# Designing a nanobody against a Bacillota nucleotidyltransferase substrate binding protein

A histidine near the end of a helix, with aromatic side chains and a glutamate nearby, marks the site on our target, a nucleotidyltransferase substrate binding protein from a Bacillota bacterium.

Target sequence: MDRLTERLQSAKRALTNLDEALTIEIPSALERDATIKRFELAFEAAWKAVKEYLWVHEGLDLASPKSVIRSCREIGLLSEEQTVTVLRMTDDRNLAVHTYNDALAEEIYSRIREHAILLNHWLKAIYRYF

Starting nanobody: QVKLQESGGGLVQPGGSLRLSCASSVPILSFLAMGWYRQAPGKQRELVAGISRKDFTRYADSVKGRFTISRDDAKNTVFLQMNSLTTEDTAVYYCNALLLAEFEVGQYWGQGTQVTVSS

Here is the predicted structure of the unmutated complex.
């Protein structure tokens, strides 16, 4: 129970930090890479908050981001279309963790604003579903 | 404004039973989950049992099979039935409720009720 509070607060902070990085209009390569890192952290905090919600509310003990996302579809927290979009975001997070390629980094960066909106929506869906 | 009021604690012999109650000033269906924690002297507070809004229950390993959490939505009350009590169950028992809000969880605690298992 105390863990859910901590994870929601962590997710809020991580999303705020990501949003701040996204205010940079023309990022340097360093600023771009920092923004990608903030996306990774925001994704990590978000899926762990949803995992804890599912544990507390539904009794589901899930071990991976994709299992959490699929369970959200099964219980109706996410629509089928939303689920596809969140799974695609997961693929970008996985690519981001191992990216050393500037072209791939720029490609990932080009989607991060959409990802930030999606992460925010996913966390807010908990309250609407509840 | 949310208030939780525990009752049912007391002195009991080993092997005995007690039933704790936690009455809520607001409908308990408004909470994500409710539960019971306990704290023995010199020890950290630990989860004993929890019940979610969807009736998912969970128990600490030390109480499984002996304790049962339940709720009565009409009475706005959560119960803890404690059977086969041992001296290791001696503690102050606290009712807890979680209220889910956007990006935060409100936690509400009762004042606690003493359970003493002693011959």
């Amino acid at each position: 129970m105390d863990r859910l509070t901590e994870r929601l607060q962590s997710a809020k902070r991580a999303l705020t930090n990501l949003d701040e990085a996204l205010t940079i209009e023309i990022p340097s390569a360093l600023e771009r890479d920092a923004t990608i890192k903030r996306f990774e952290l925001a994704f990590e905090a978000a899926w762990k908050a949803v995992k804890e919600y599912l544990w507390v509310h539904e009794g589901l003990d899930l071990a991976s981001p994709k299992s959490v996302i699929r369970s959200c579809r099964e219980i109706g927290l996410l629509s089928e279309e939303q689920t596809v979009t969140v799974l695609r975001m997961t693929d970008d997070r996985n690519l981001a963790v191992h990216t050393y390629n500037d072209a791939l980094a720029e490609e990932i960066y080009s989607r991060i604003r959409e990802h930030a909106i999606l992460l925010n929506h996913w966390l807010k869906a908990i309250y609407r579903y509840f | 404004q949310v208030k939780l009021q525990e009752s049912g604690g007391g002195l009991v012999q080993p092997g005995g039973s007690l039933r704790l109650s936690c009455a809520s000033s607001v409908p308990i269906l408004s909470f994500l989950a409710m539960g019971w924690y306990r704290q023995a002297p010199g020890k950290q507070r630990e989860l004993v049992a929890g019940i979610s809004r969807k009736d998912f229950t969970r128990y600490a390993d030390s109480v499984k099979g002996r304790f049962t959490i339940s709720r009565d939505d009409a009475k706005n009350t959560v119960f803890l039935q404690m059977n086969s009590l041992t001296t290791e169950d001696t503690a102050v028992y606290y009712c807890n409720a979680l209220l889910l809000a956007e990006f935060e969880v409100g936690q509400y605690w009762g004042q606690g009720t003493q359970v003493t298992v002693s011959s």

The nanobody's CDR1 and CDR2 loops meet that histidine, target His57, while CDR3 lies across helices from both ends of the target chain. Numbering is sequential along each chain, with no antibody scheme applied. All structures and binding outcomes here are predictions, with no experimental measurements behind them.

Each mutant is made from, and compared with, the best design so far. Mutations are always in the nanobody, and target residues are identified as such.

## 1. Ser30→Phe and Leu32→Val

In CDR1, Ser30 grazes target Phe130, and Leu32 rests against target Tyr53, Val56, His57 and Phe130. Is binding increased, decreased or unchanged by these mutations?

Prediction: Greatly increased, and both are carried forward. Val32 keeps only target His57, and Phe30 has no steady partner, but CDR3 gains contacts with target Met1, Leu4 and Leu8. A smaller residue 32 may let the nanobody settle better, although this pair cannot separate the mutations' effects.

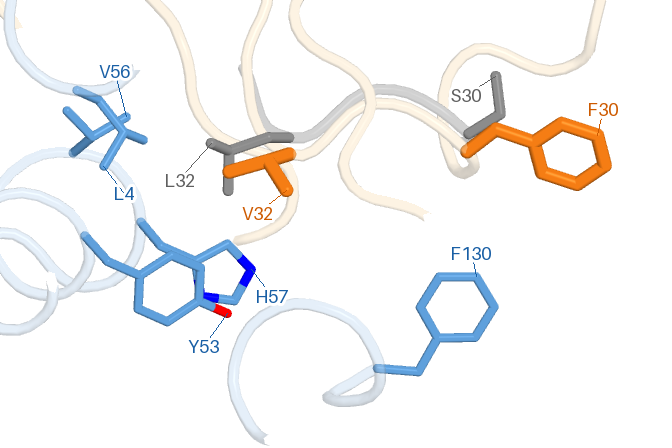
Leu32→Val and Ser30→Phe near target Tyr53, His57 and Phe130, with old side chains gray, new ones orange and target residues blue. Only one of the repeated predictions is pictured each time, with dashes for its possible hydrogen bonds; the text follows the consensus of the predictions, so the two can differ.

## 2. Ser52→Tyr

Ser52 in CDR2 lies against target His57 and hydrogen-bonds to its backbone. Does binding go down with tyrosine here?

Prediction: Yes, sharply, and no reliable pose emerges. The ring probably cannot fit where serine's small hydroxyl reaches the target backbone.

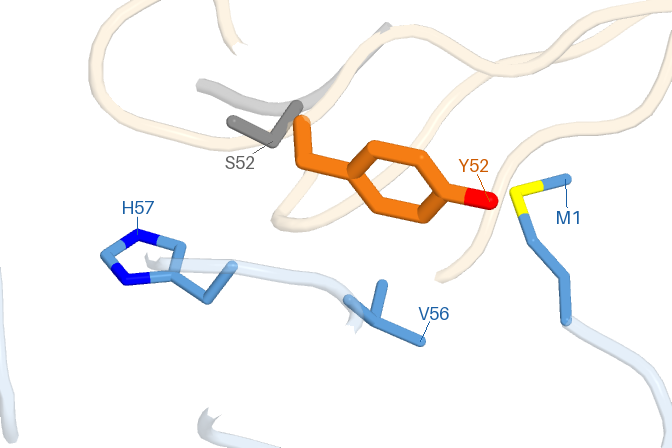
Ser52→Tyr laid onto the earlier pose, beside target Met1, Val56 and His57.

## 3. Arg53→Gln and Leu100→Arg

Arg53 in CDR2 hydrogen-bonds to the backbone of target Tyr129, while Leu100 in CDR3 sits among target Leu8, Tyr53 and Tyr127. Would one expect this mutant to bind less well?

Prediction: Yes, far weaker binding is expected, and its placement is uncertain. A charge in leucine's hydrophobic surroundings is a plausible cause, though Gln53 may contribute.

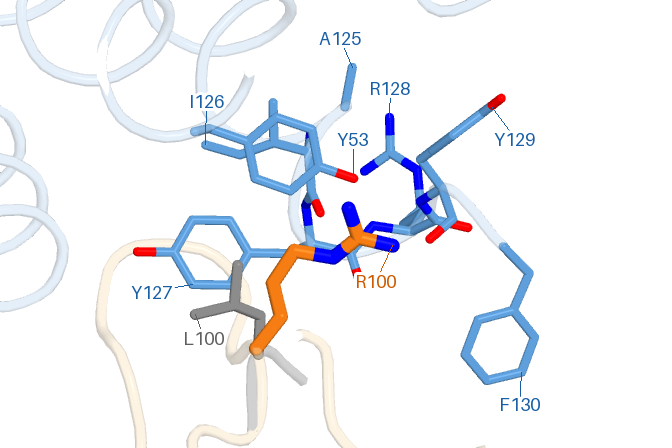
Leu100→Arg laid onto the earlier pose, near target Tyr53, Ile126 and Tyr127.

## 4. Ser52→Thr and Lys54→Asn

Ser52 bonds to the backbone of target His57. Lys54 touches that histidine and forms a salt bridge with target Glu58. Do the mutations strengthen or weaken the complex?

Prediction: They weaken it greatly. The nanobody adopts a different pose, with Thr52 and Asn54 hydrogen-bonding to target Glu107. Threonine's extra methyl group, the loss of lysine's reach and charge, or both may unsettle the original fit.

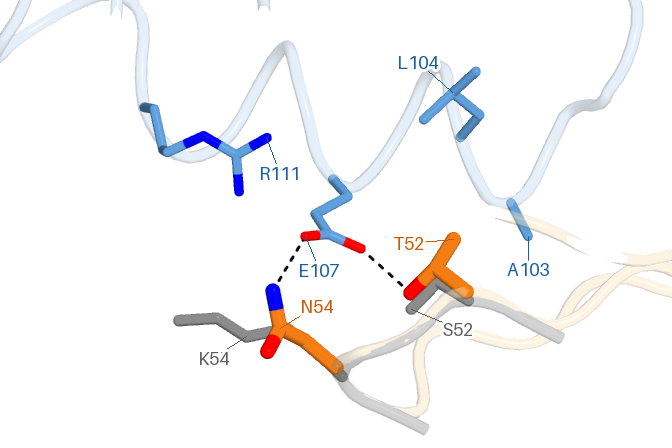
Ser52→Thr and Lys54→Asn near target Ala103, Leu104 and Glu107, with the old binder laid onto the new pose.

## 5. Phe103→Trp

Phe103 in CDR3 contacts target Lys12, Leu123, Lys124 and Tyr127, and its backbone hydrogen-bonds to that Lys12. Does tryptophan leave binding higher, lower or unchanged?

Prediction: Higher, so Trp103 is kept. It has the same partners, and its broader ring probably covers them more fully. Elsewhere, Arg53 reaches target His57, Val105 meets target Tyr127, and Gln107 hydrogen-bonds to target Thr5.

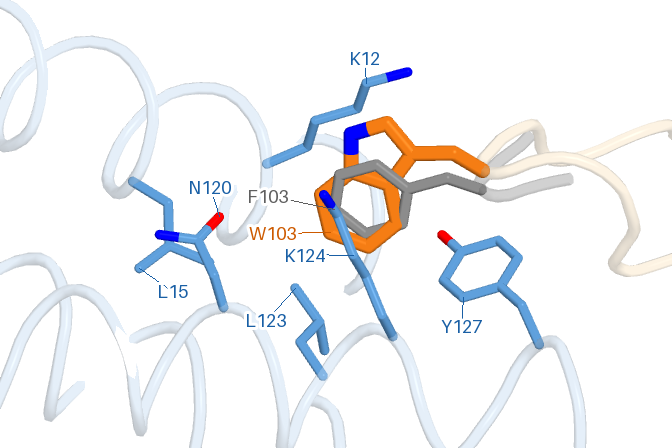
Phe103→Trp among target Lys12, Leu123, Lys124 and Tyr127.

## 6. Phe56→His and Glu104→Asp

Phe56 in CDR2 lies on target Trp55, Glu58 and Gly59, and Glu104 in CDR3 forms a salt bridge with target Lys12. Does binding drop after these mutations?

Prediction: No, it stays about level, and the pair is not adopted. His56 keeps only target Gly59, and the shorter Asp104 loses the salt bridge. Those contacts may matter little, or new ones, such as Phe30 against target Phe130, may compensate.

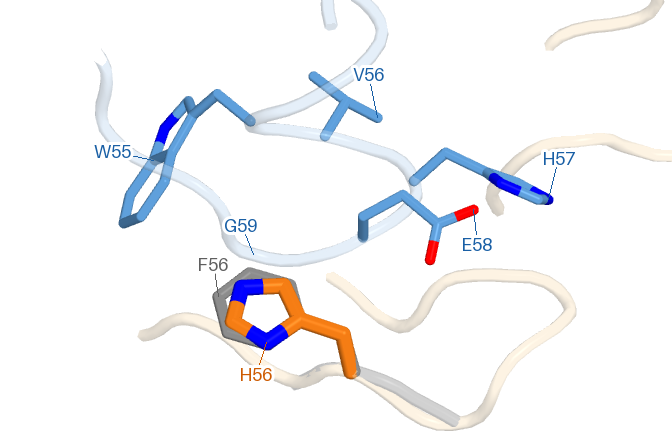
Phe56→His beside target Trp55, Glu58 and Gly59.

## 7. Trp103→Asp and Gln107→Ala

Trp103 covers target Lys12, Leu123, Lys124 and Tyr127. Further along CDR3, Gln107 hydrogen-bonds to target Asp2 and Thr5. Should we anticipate poorer binding?

Prediction: Yes, much poorer, with no dependable pose. Despite the nearby lysines, aspartate is probably a poor substitute for a broad ring, and alanine cannot make glutamine's side-chain hydrogen bonds. Either loss could be responsible.

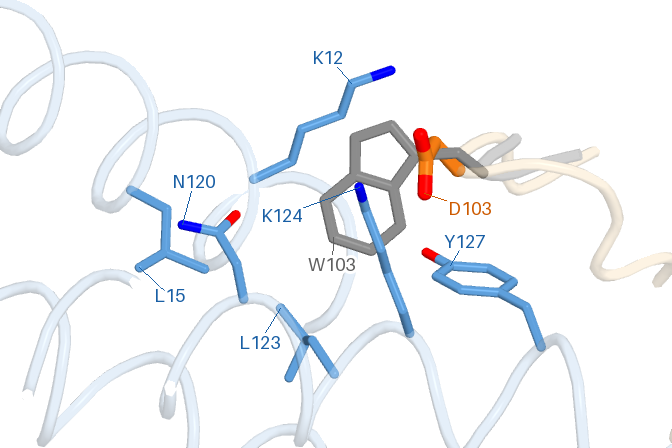
Trp103→Asp with target Lys12, Leu123, Lys124 and Tyr127.

## 8. Val32→Leu and Trp103→Tyr

Val32 now touches target Tyr53 and His57, while Trp103 lies against target Lys12, Leu123, Lys124 and Tyr127. Is the mutant complex stronger or weaker?

Prediction: Much weaker. Leu32 adds target Val56 and Phe130, while Tyr103 leaves target Leu123 and trades packing against target Tyr127 for a backbone hydrogen bond. Extra bulk at 32 may shift the interface, but the smaller ring could also matter.

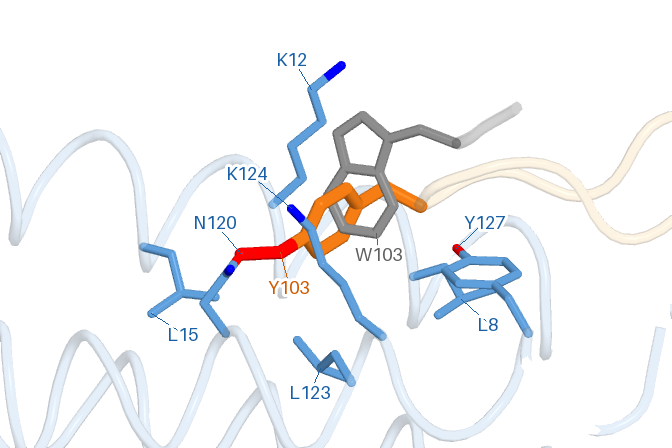
Trp103→Tyr near target Lys12, Lys124 and Tyr127, with the old binder laid onto the new pose.

## 9. Gly35→Pro and Ser52→Arg

Gly35 in CDR1 only brushes target Met1, and Ser52 holds the backbone of target His57. Is binding increased, decreased or unchanged?

Prediction: Greatly decreased, and the nanobody cannot be placed with confidence. Arginine may crowd the histidine, and proline may distort the nanobody's own backbone.

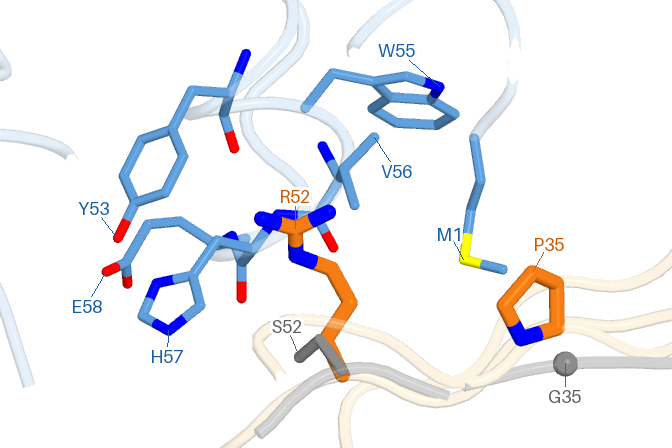
Ser52→Arg and Gly35→Pro laid onto the earlier pose, near target Met1, Val56 and His57.

## 10. Lys54→Arg and Trp103→Tyr

Lys54 touches target His57 and pairs with target Glu58. Trp103 occupies the patch around target Leu123 and Tyr127. Does binding fall with these substitutions?

Prediction: Yes, it falls. Both new residues keep their predecessors' partners, so direct contacts do not explain the decline. However, Val105 loses target Tyr127 and Gln107 loses target Thr5. These contacts arrived with Trp103, hinting that tryptophan helps position the loop.

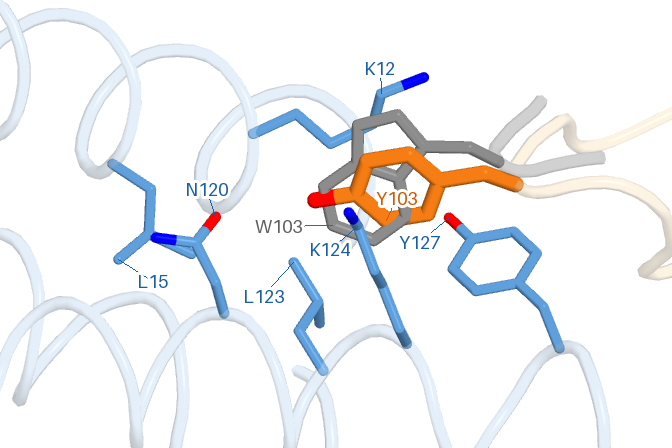
Trp103→Tyr among target Lys12, Leu123, Lys124 and Tyr127.

## 11. Arg53→Ser and Phe56→His

Arg53 contacts target His57 and Phe130 and bonds to the backbone of target Tyr129. Phe56 rests on target Trp55, Glu58 and Gly59. Would one expect weaker binding?

Prediction: No, better binding is expected, and both mutations are carried forward. Ser53 hydrogen-bonds to target His57, and His56 retains target Glu58 and Gly59. Leu100 gains contact with target Ile126 and a backbone-to-backbone hydrogen bond with target Arg128. Removing the long arginine may let the target's tail settle against CDR3, though neither mutation is tested alone.

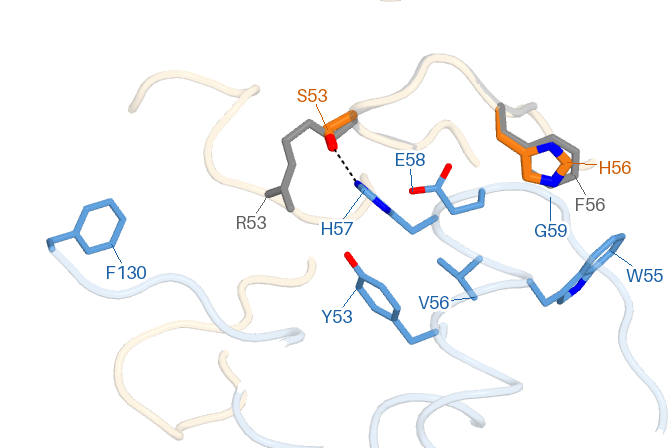
Phe56→His and Arg53→Ser near target His57, Glu58, Gly59 and Phe130.

## 12. Ser52→Asp and Arg58→His

In CDR2, Ser52 bonds to the backbone of target His57, and Arg58 leans on target Trp55. Does this pair strengthen or weaken the complex?

Prediction: It weakens it severely, leaving no trustworthy pose. Charged aspartate cannot donate a hydrogen bond as serine does, and target Glu58 may repel it. Shortening residue 58 could add to the cost.

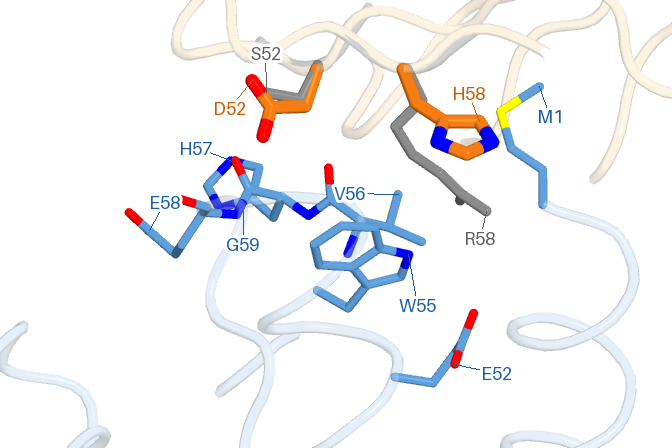
Arg58→His and Ser52→Asp laid onto the earlier pose, near target Trp55, His57 and Glu58.

## 13. Trp103→Ala and Glu104→Tyr

Trp103 spans target Lys12, Leu123, Lys124 and Tyr127, and Glu104 pairs with the charge of that Lys12. Does binding rise, fall or hold?

Prediction: It falls steeply. Neither new residue keeps a steady hold on the target, and Glu102 loses its hydrogen bonds to target Arg128 and Phe130. Removing ring and charge together seems to release this part of CDR3.

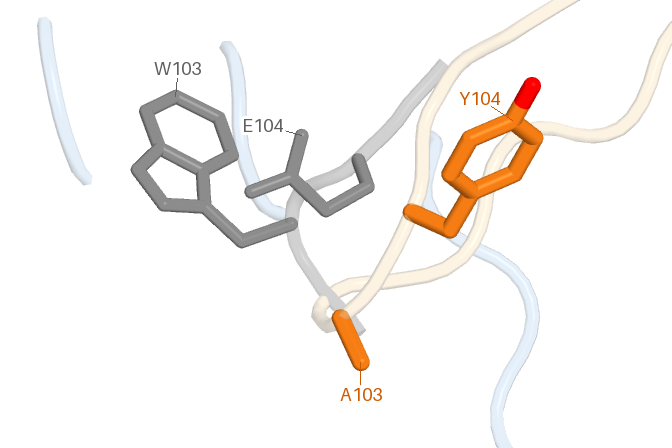
Trp103→Ala and Glu104→Tyr, with the old binder laid onto the new pose and no target residue close enough to draw.

## 14. Ser53→Gly

Ser53 hydrogen-bonds to target His57. Does binding go down without its side chain?

Prediction: No, it stays roughly level, and Ser53 remains in the design. Gly53 hardly reaches the histidine, and Lys54 loses its salt bridge to target Glu58, while Phe30 gains target Arg128. Neither the serine's hydrogen bond nor that bridge appears essential.

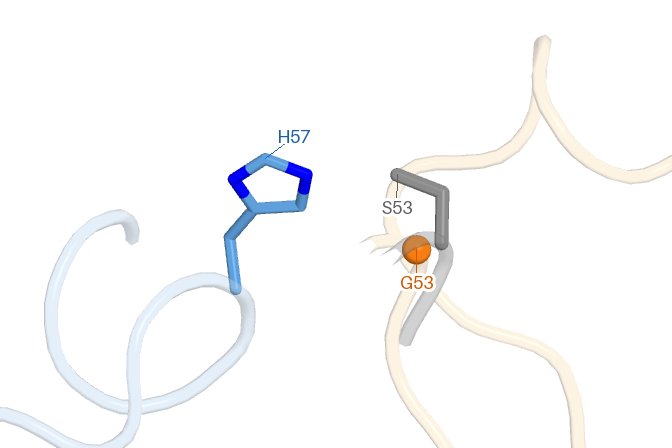
Ser53→Gly beside target His57.

## 15. Phe30→Ser and Ala101→Ser

Phe30 in CDR1 and Ala101 in CDR3 both now rest against target Phe130. Should we anticipate weaker binding with serines here?

Prediction: Yes, far weaker. Ser30 has no lasting contact, Ser101 only skims target Tyr127, and Leu100 and Glu102 lose their backbone bonds to target Arg128. Nonpolar contact with target Phe130 may hold the tail in place, though each mutation's share is unknown.

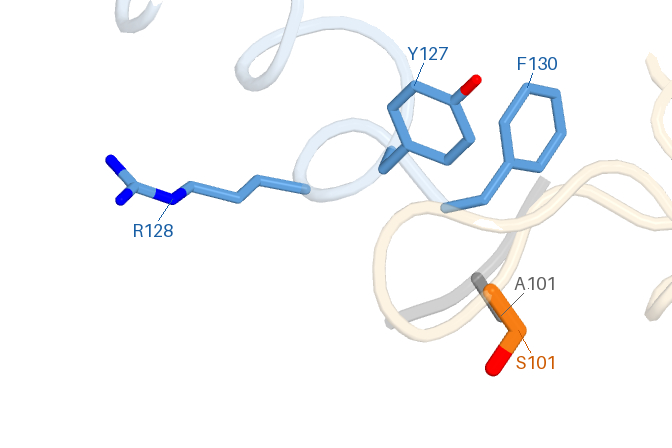
Ala101→Ser near target Tyr127, Arg128 and Phe130.

## 16. Phe30→Arg and Val32→Leu

Phe30 meets target Phe130, and Val32 meets target Tyr53 and His57. Do these mutations make the complex stronger or weaker?

Prediction: Much weaker. Arg30 scarcely contacts target Phe130, which Leu32 and Leu100 now touch. Leu100 loses target Leu8 and Ile126 and its backbone bond to target Arg128, suggesting that changes in CDR1 disturb the fit of CDR3.

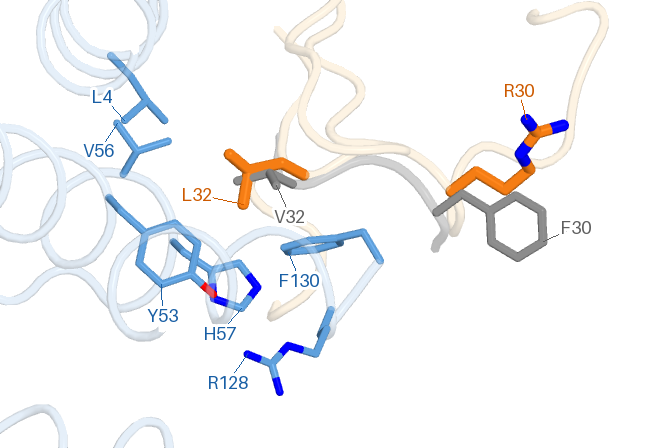
Val32→Leu and Phe30→Arg near target Tyr53, His57, Arg128 and Phe130.

## 17. Val32→Leu

Val32, against target Tyr53 and His57, is changed alone here. Is binding increased, decreased or unchanged?

Prediction: Greatly decreased. Leu32 keeps the same partners, but framework residue Tyr37 loses target Met1, and Glu102 loses its bonds to target Arg128 and Phe130. The longer side chain probably nudges the partners out of alignment. This mutation could account for much of the decline in mutants 8 and 16, and it supports a role for valine in mutant 1.

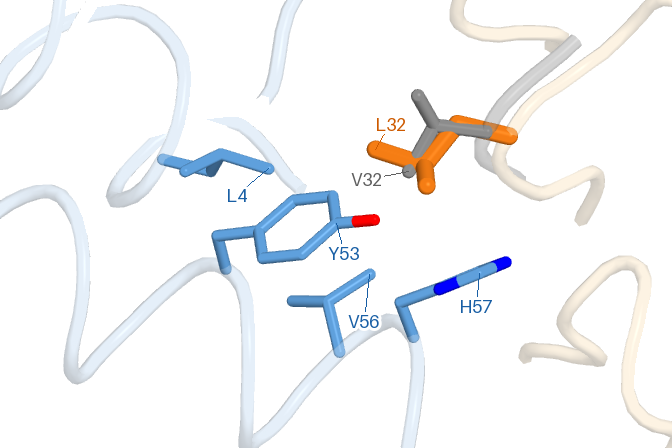
Val32→Leu beside target Leu4, Tyr53, Val56 and His57.

## 18. Leu29→Met and Ser53→Thr

Leu29 in CDR1 lightly touches target Arg128, and Ser53 hydrogen-bonds to target His57. Does binding decline?

Prediction: No, it stays about the same, and neither mutation is kept. Met29 remains peripheral and Thr53 preserves the hydrogen bond, which may explain the tolerance. Lys54 again loses its salt bridge without evident cost.

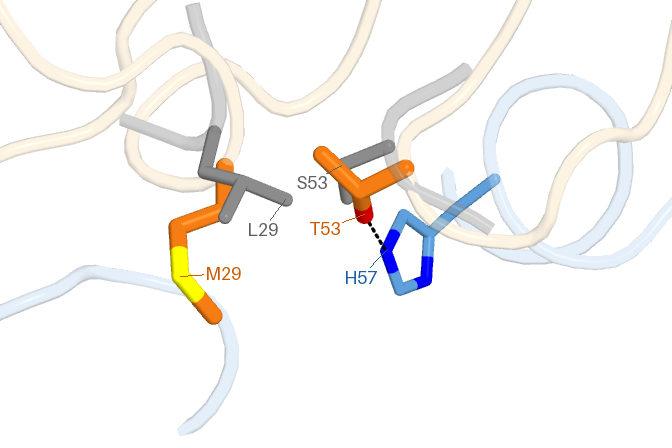
Ser53→Thr and Leu29→Met with target His57.

## What this target wants from a binder

The best design overall is mutant 11, which carries Ser30→Phe, Leu32→Val, Arg53→Ser, Phe56→His and Phe103→Trp. It is predicted to bind far better than the starting nanobody, and its interface is modelled with confidence.

Final sequence: QVKLQESGGGLVQPGGSLRLSCASSVPILFFVAMGWYRQAPGKQRELVAGISSKDHTRYADSVKGRFTISRDDAKNTVFLQMNSLTTEDTAVYYCNALLLAEWEVGQYWGQGTQVTVSS

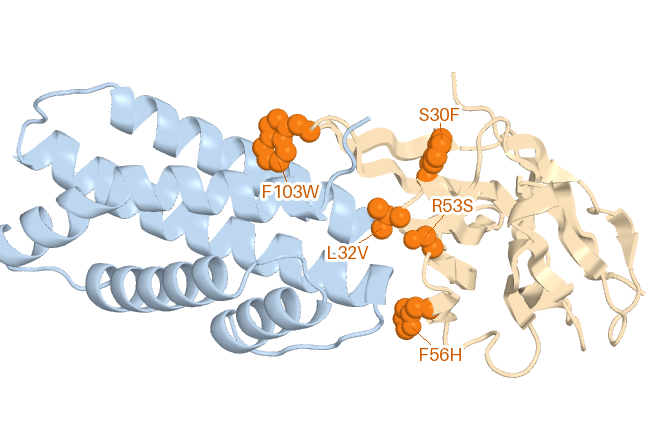
The whole final complex, with the target pale blue, the nanobody pale orange and side chains that differ from the start as orange spheres.

Around target His57, the predictions favor small side chains: valine over leucine at nanobody position 32, and serine at 52 to reach the target backbone. Every mutant replacing Ser52 fares far worse, although only tyrosine is tested alone. Position 53 accepts serine, glycine or threonine, and histidine is accommodated at 56.

In CDR3, they favor tryptophan at 103 against target Lys12, Leu123, Lys124 and Tyr127. Paired mutations suggest, less directly, keeping hydrophobic Leu100 among target Leu8, Tyr53 and Tyr127, and nonpolar Phe30 and Ala101 against target Phe130. Backbone bonds to target Arg128 tend to accompany better predicted binding, whereas the salt bridges from Lys54 and Glu104 seem more dispensable.

The predictions argue against added bulk at 32 or 52, a smaller residue at 103 and, more tentatively, charged or polar side chains at 30, 100 and 101.